# Side-chain substitutions in a minibinder against a DUF6429 protein

A phenylalanine, set between a leucine and an aspartate at the end of a strand, marks the binding site on the target, a DUF6429 domain-containing protein from the Terrabacteria group. The starting design is a 94-residue minibinder.

Target sequence: MEWDTDKIDEMALAVMFFSMFDEKLFDDTYYARMWKGLSWAITDRMHEKGWIADPRSKNKSVVVSEEGRKLAEELAVKYFARK

Starting binder: SDNEFIGVKVEDEKSEVGKELAQAIIEQQKKEGAAKFLKRLKTSKTVIVGDFVFVLHKVVDGKLIKYVKSLKKDEYFKSVLDGSKLTITPLEKQ

The two are predicted to dock like this:
């Protein structure tokens, strides 16, 4: 069975939107993080796509890029918002 | 030309992590191209460069000021982007 990994990664990003939280960087600035919890294969591809920072760290969460944050929200609305 | 390379100046030459940041910026523009990278720095609120995250704080007289955090060390910087010149200054942790 060949799987569509691009669709898998999009669905993963959409679900991870609901784990997203802001972390204070400095002063009044914040950046987004998402909790990990998926296989390295998925999160490595998400990193290669530019959606998240390197998932291979000791932290249980990962930094989300601006592109990743916008796409995560867009996909979450598209698939999970009630009519 | 200046458009082909973002010049980086670290205002504290003793900062080892600041040197790592400068190197990460050099490597990023080699990977994606200086013009594309400069556009991302100017237009995106949050930019990930290697093991660093840049977050837009404010714009003053056409200069973009971003705070920078190392994702692997407990160190912070202020970056000021003026045209294609990027100046990095260490910050004390709050």
């Amino acid at each position: 069975m060949e799987w569509d990994t691009d669709k898998i990664d999009e669905m993963a990003l959409a679900v991870m939107f609901f784990s997203m939280f802001d972390e204070k960087l400095f002063d009044d600035t914040y950046y987004a993080r998402m909790w990990k919890g998926l296989s390295w294969a998925i999160t490595d591809r998400m990193h290669e796509k530019g959606w998240i920072a390197d998932p291979r760290s000791k932290n249980k969460s990962v930094v989300v890029s601006e592109e990743g944050r916008k796409l995560a929200e867009e996909l979450a609305v598209k698939y999970f918002a009630r009519k | 030309s200046d458009n082909e390379f973002i010049g980086v100046k670290v205002e504290d030459e003793k900062s080892e992590v600041g040197k790592e940041l400068a190197q990460a910026i050099i490597e990023q523009q080699k990977k994606e191209g200086a013009a594309k990278f400069l556009k991302r720095l100017k237009t995106s609120k949050t930019v990930i460069v290697g093991d660093f995250v840049f977050v837009l704080h404010k714009v003053v007289d056409g200069k973009l000021i971003k705070y920078v955090k190392s994702l692997k060390k407990d160190e912070y910087f202020k970056s000021v982007l003026d045209g294609s010149k990027l100046t990095i200054t260490p910050l004390e942790k709050q």

All structures and binding effects here are model predictions, so experiments might show something different. Each mutant carries substitutions in the binder and is compared with the best design so far.

## p.Ser44Phe + p.Val68Ile + p.Leu71Arg + p.Glu92Lys

This mutant is predicted to weaken binding greatly, and it has no reliable docked structure. Binder loop residue Leu71 rests on target Val63, while the other replaced residues only graze the target. A long, charged arginine may fit poorly against that valine.

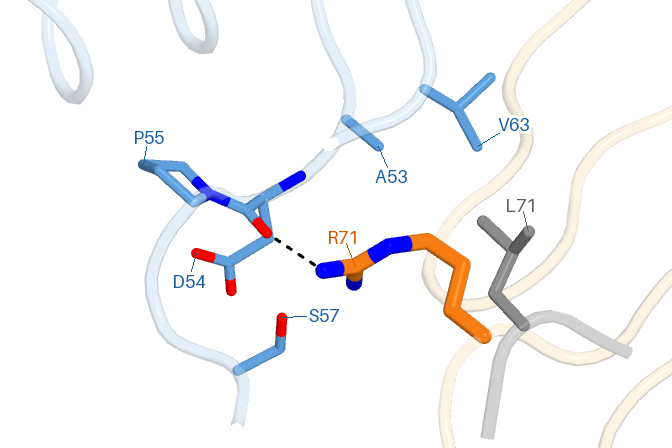
p.Leu71Arg is shown near target Ala53, Asp54 and Val63, with the old side chain gray, the new one orange and target residues blue. In every panel, a dashed line is a polar contact in that particular model; the text follows the consensus of the predictions, so the two can differ.

## p.Val53Ile + p.Val55Ile + p.Tyr67Asp

A large predicted loss follows, with no dependable pose. Binder Tyr67, on strand 4, lies against target Leu25, Phe26, Asp27 and Thr29. Aspartate removes its ring and may repel target Asp27. The isoleucines also add bulk where binder Val53 and Val55 meet target Val63 and Leu25, respectively.

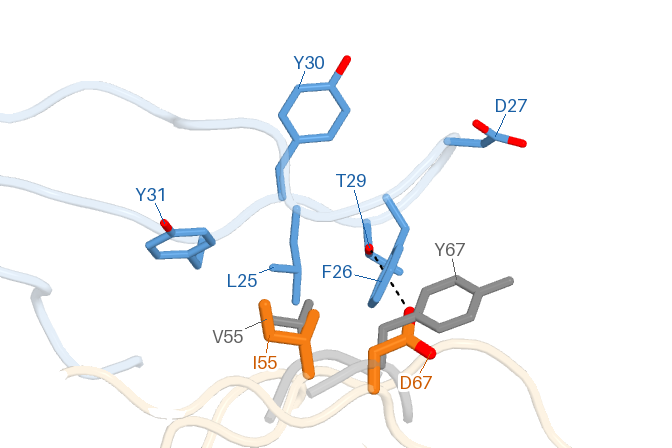
p.Val55Ile and p.Tyr67Asp are shown with target Leu25, Phe26, Asp27 and Thr29.

## p.Lys45Tyr + p.Thr46Ile + p.Tyr67His

Predicted binding weakens sharply, and the placement is uncertain. Histidine keeps a ring at binder position 67, but a smaller, more polar one that may cover target Leu25 and Phe26 less well. Binder Lys45 and Thr46 originally just brush target Glu66.

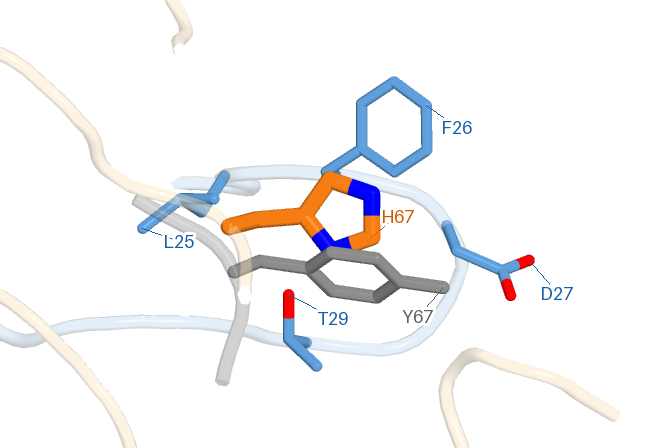
p.Tyr67His is shown with target Leu25, Phe26, Asp27 and Thr29.

## p.Ile48Val + p.Leu56Ala + p.Tyr67Arg

The result is a large predicted loss without a trustworthy complex. Binder Ile48, on strand 2, sits against target Ala53, Val63 and Ser65, and valine may fill that space incompletely. Arginine meanwhile replaces the rigid ring of binder Tyr67 with a flexible, charged chain.

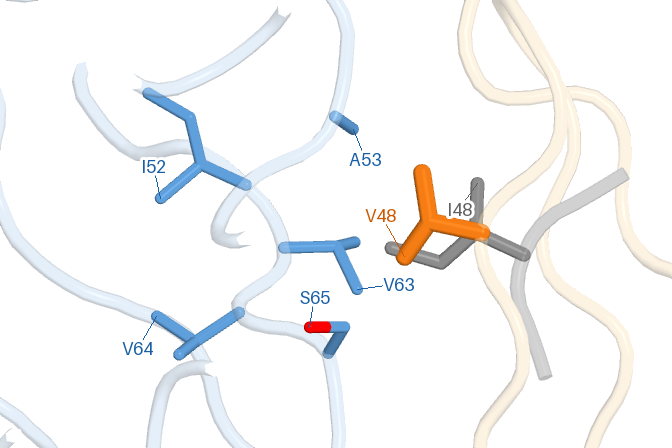
p.Ile48Val is shown with target Ala53, Val63 and Ser65.

## p.Tyr67Glu + p.Lys69Tyr + p.Leu91Lys + p.Glu92Asp

These substitutions are predicted to weaken binding severely, leaving the pose unresolved. Binder Lys69 lies along target Leu25 and Tyr31, and binder Leu91 meets target Phe26. Tyrosine reshapes the former contact, while new charges at binder positions 67 and 91 probably suit the nonpolar surface poorly.

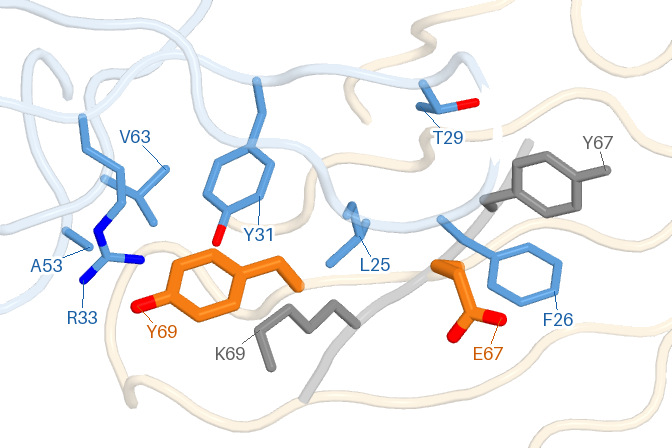
p.Tyr67Glu and p.Lys69Tyr are shown with target Leu25, Phe26 and Tyr31.

## p.Lys45Leu + p.His57Asn + p.Leu91Glu

Here the predicted loss is large, and no clear docking emerges. Binder His57, on strand 3, hydrogen-bonds to target Asp28 and leans on target Thr29. Asparagine may not reproduce that fit, and glutamate puts a negative charge where leucine meets target Phe26.

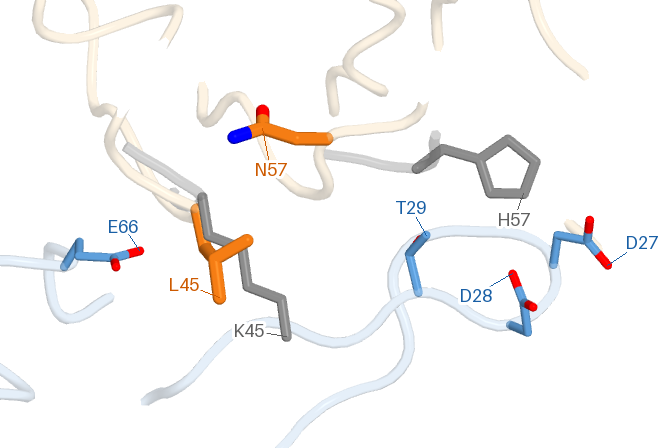
p.His57Asn and p.Lys45Leu are shown with target Asp27, Asp28, Thr29 and Glu66.

## p.Ser44Pro + p.Tyr67Phe + p.Lys69Ile + p.Leu91Thr

This combination is predicted to weaken binding greatly and yields no credible pose. Phenylalanine retains the ring at binder position 67, so the ring alone does not rescue this mutant. The missing hydroxyl, shorter side chains against target Tyr31 and Phe26, or a proline-stiffened loop could each contribute.

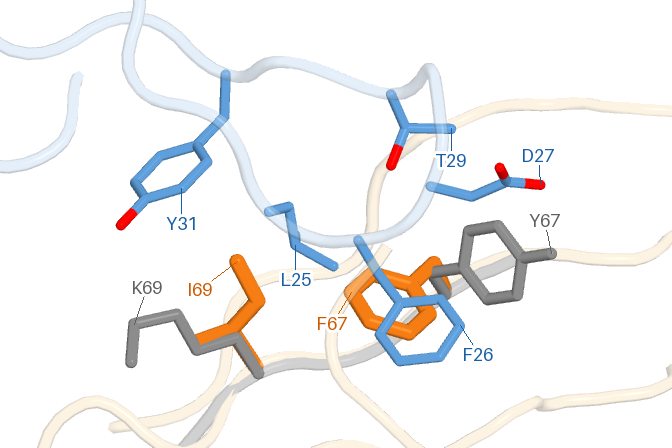
p.Tyr67Phe and p.Lys69Ile are shown with target Leu25, Phe26, Asp27 and Tyr31.

## p.Ser44Ala + p.Thr46Val + p.Val53Ala

A large predicted loss results, with the binder's position undetermined. Binder Val53, on strand 3, contacts target Val63, and alanine may leave a gap there. The other substitutions remove hydroxyls from residues that only skim target Glu66.

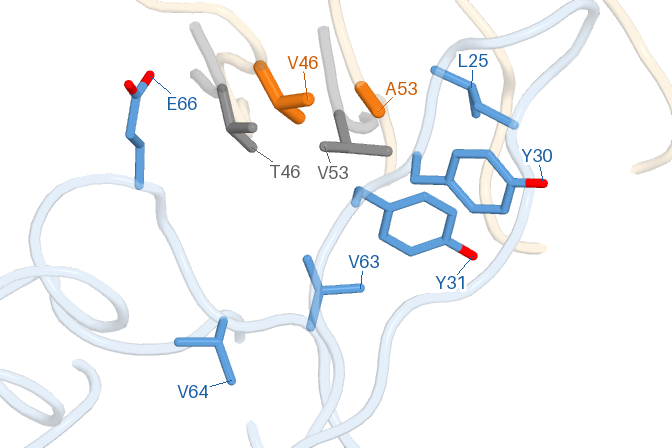
p.Thr46Val and p.Val53Ala are shown with target Val63, Val64 and Glu66.

## p.Leu56Lys + p.Tyr67Leu + p.Lys69Asn + p.Leu71Tyr

Binding is predicted to weaken steeply, and the docking is unreliable. Leucine and asparagine offer target Leu25 less surface than binder Tyr67 and Lys69 do. Tyrosine at binder position 71 may be too bulky beside target Val63.

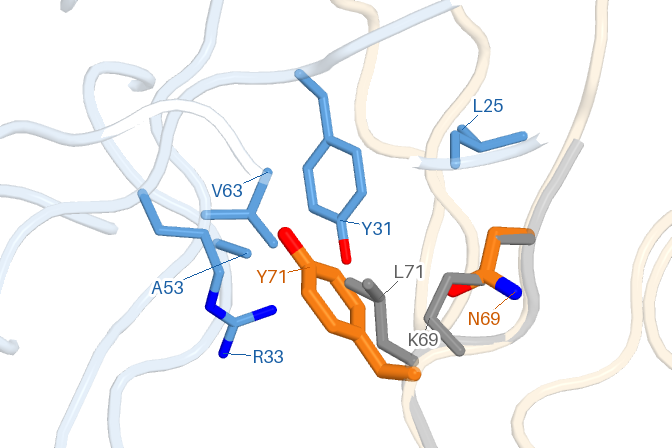
p.Leu71Tyr and p.Lys69Asn are shown with target Leu25, Tyr31 and Val63.

## p.Ile25Leu + p.His57Asn + p.Leu71Glu + p.Ser84Asn

This mutant brings a predicted loss. Binder Glu71 stays against target Val63 and adds a salt bridge to target Arg33 and a hydrogen bond to target Asn59. Binder Asn57 hydrogen-bonds to target Thr29, whereas histidine bonds to target Asp28. Binder positions 25 and 84 make no lasting contact. The added polar interactions leave the loss unexplained.

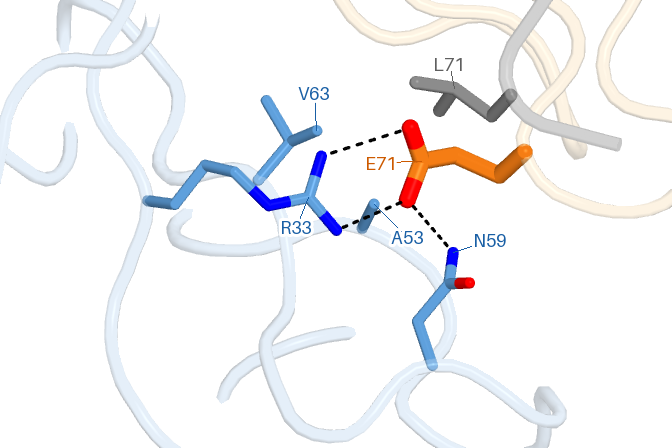
p.Leu71Glu is shown with target Arg33, Asn59 and Val63.

## p.Thr46Val + p.Ile48Arg + p.Leu71Glu + p.Leu81Phe

The predicted loss is large, and the complex is poorly defined. Arginine replaces binder Ile48 against target Ala53, Val63 and Ser65, where a long, charged side chain is probably hard to accommodate. Glutamate also replaces the leucine beside target Val63.

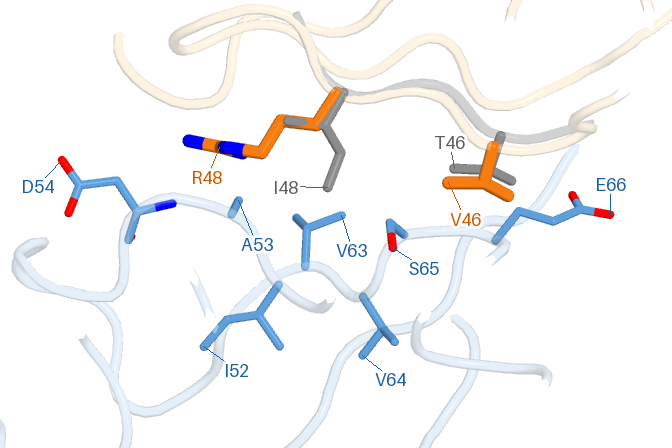
p.Ile48Arg and p.Thr46Val are shown with target Ala53, Val63, Ser65 and Glu66.

## p.Leu71Asn + p.Tyr76Phe

This pair is predicted to strengthen binding and becomes the best design so far. Binder Asn71 exchanges leucine's contact with target Val63 for a hydrogen bond to the backbone of target Asp54, which a compact amide is well suited to make. On strand 5, binder Phe76 lies against target Leu25 and Phe26 just as tyrosine does, suggesting that the hydroxyl is dispensable. Either substitution could account for the gain.

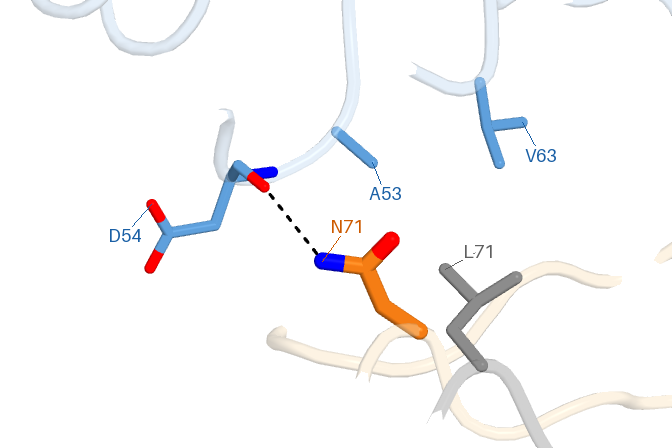
p.Leu71Asn is shown with target Ala53, Asp54 and Val63.

## p.Ala34Pro + p.Lys69Arg + p.Glu92Lys

A predicted gain follows, and all three substitutions are carried forward. Binder Arg69 keeps lysine's contacts with target Leu25 and Tyr31 and adds a hydrogen bond to that tyrosine, although it too sits near the positive target Arg33. Its longer, guanidinium-tipped chain plausibly helps, but the effect is not isolated. Binder Pro34 makes no stable contact, and binder Lys92 only grazes target Phe26.

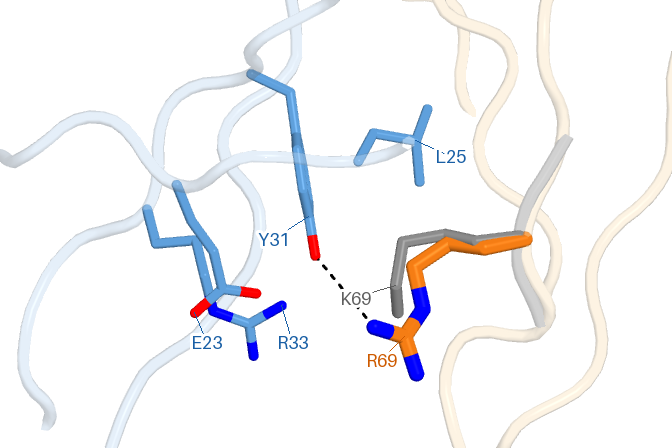
p.Lys69Arg is shown with target Glu23, Leu25, Tyr31 and Arg33.

## p.Lys45Asp + p.Val53Ile + p.Asn71Trp

These substitutions give a large predicted loss and no reliable pose. In the best design so far, binder Lys45 and Asn71 hydrogen-bond to the backbone of target Tyr30 and Asp54, respectively. A short aspartate and a bulky tryptophan are unlikely to preserve those bonds, and isoleucine may crowd target Val63.

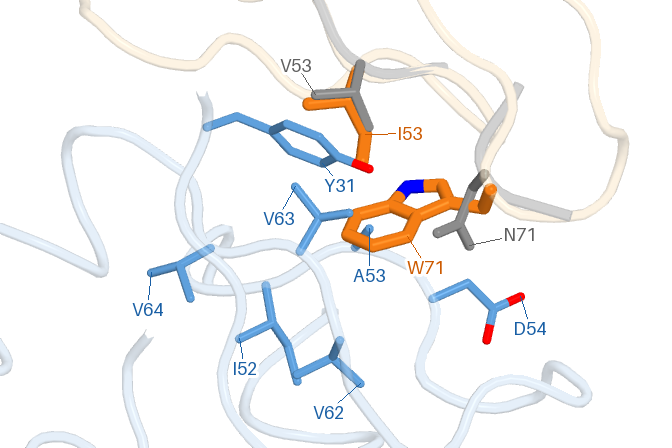
p.Asn71Trp and p.Val53Ile are shown with target Ala53, Asp54 and Val63.

## p.Tyr67Ala + p.Arg69Lys + p.Lys72Gln + p.Leu91Asn

Predicted binding weakens greatly, with no settled placement. Alanine removes the ring of binder Tyr67 and its hydrogen bond to target Asp27, present in the best design so far. Neutral glutamine cannot keep the salt bridge from binder Lys72 to target Asp54. Contacts with target Tyr31 and Phe26 may also suffer.

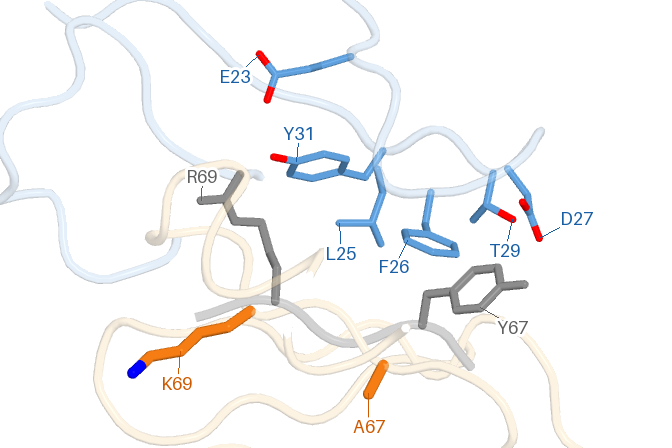
p.Tyr67Ala and p.Arg69Lys are shown with target Leu25, Phe26, Asp27 and Tyr31.

## p.Tyr67Ile + p.Arg69Trp

The pair is predicted to weaken binding. Binder Ile67 still meets target Leu25 and Phe26 but no longer reaches target Asp27 or Thr29. Binder Trp69 covers target Leu25 and Tyr31 without arginine's hydrogen bond, and binder Asn71 loses its bond to target Asp54. Nonpolar contact apparently cannot replace these polar interactions.

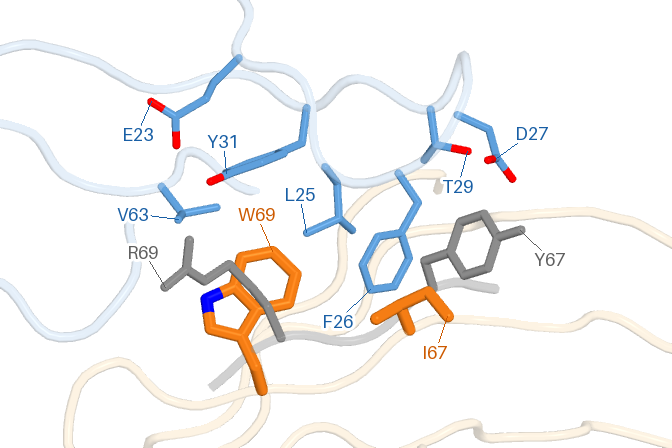
p.Tyr67Ile and p.Arg69Trp are shown with target Leu25, Phe26, Asp27 and Tyr31.

## p.Ser44Asn + p.Arg69Lys

The outcome is a large predicted loss, even though binder Asn44 adds a hydrogen bond to target Glu67. Binder Lys69 stays against target Leu25 and Tyr31 but lacks arginine's bond to the tyrosine. Binder His57 also loses its bond to target Thr29, and binder Tyr67 leaves target Leu25. This supports a role for arginine, though the asparagine may contribute to the loss.

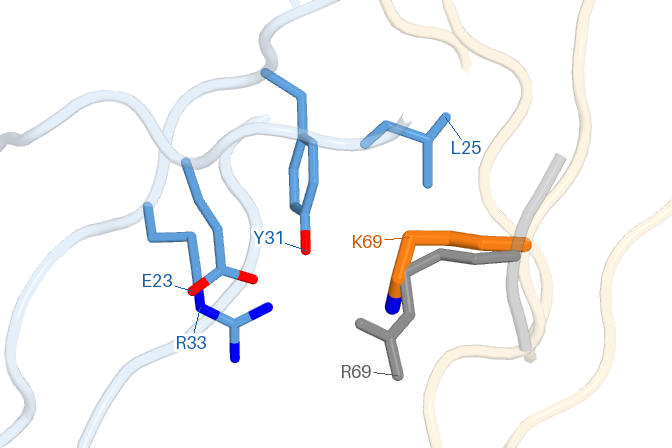
p.Arg69Lys is shown with target Glu23, Leu25, Tyr31 and Arg33.

## p.Leu38Lys + p.Ser44Ala + p.Lys66Tyr + p.Leu91His

This mutant is predicted to strengthen binding and becomes the best design so far. Binder Ala44 and His91 keep the existing contacts with target Glu66 and Phe26, respectively, while binder positions 38 and 66 have no persistent target contact. Binder Phe76 regains target Phe26, and binder Lys93 now joins it there. Fuller enclosure of that ring may explain the gain, which cannot be assigned to one substitution.

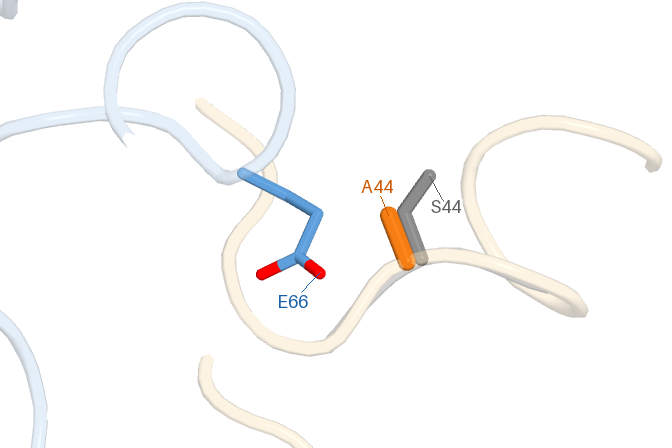
p.Ser44Ala is shown with target Glu66.

## p.Ile48Val + p.Asp51Glu + p.His57Ser + p.Phe76Val

A large predicted loss leaves no dependable complex, so the previous design stands. Smaller side chains replace binder Ile48 against target Ile52, Ala53 and Ser65, binder His57 against target Asp27 and Thr29, and binder Phe76 against target Leu25 and Phe26, probably leaving gaps. Binder Glu51 retains a negative charge near target Asp54.

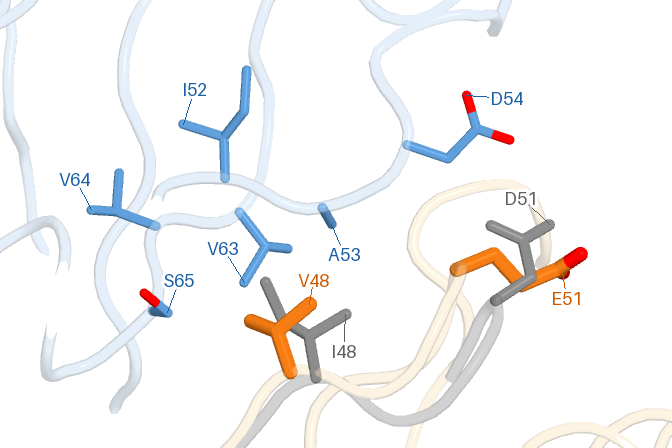
p.Ile48Val and p.Asp51Glu are shown with target Ile52, Ala53, Asp54 and Ser65.

## The final design and what the target wants

The best design overall carries p.Ala34Pro + p.Leu38Lys + p.Ser44Ala + p.Lys66Tyr + p.Lys69Arg + p.Leu71Asn + p.Tyr76Phe + p.Leu91His + p.Glu92Lys. It shows a large predicted gain over the start, with a confidently modelled interface.

Final binder: SDNEFIGVKVEDEKSEVGKELAQAIIEQQKKEGPAKFKKRLKTAKTVIVGDFVFVLHKVVDGKLIYYVRSNKKDEFFKSVLDGSKLTITPHKKQ

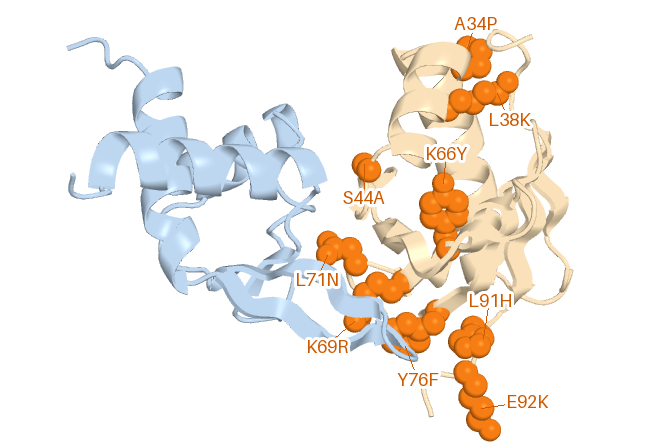
The final complex is shown with the target pale blue, the binder pale orange and side chains that differ from the start as orange spheres.

The predictions favor covering target Leu25 and Phe26 with rings, supplied by binder Tyr67, Phe76 and His91. Aliphatic binder residues complete the fit: Ile48 against target Ile52 and Ala53, Val53 against target Val63, and Val55 against target Leu25 and Tyr31. Around these, the favored design uses polar side chains of suitable reach. Binder His57, Tyr67 and Arg69 hydrogen-bond to target Thr29, Asp27 and Tyr31, respectively, while binder Asn71 and Lys72 engage the backbone and charge of target Asp54.

The predictions disfavor replacing binder Tyr67, since every mutant that does so loses ground. They also argue against resizing binder Ile48 or Val53, putting arginine or a large ring at position 71, and returning Arg69 to lysine. Because every substitution is tested alongside others, these preferences remain inferences.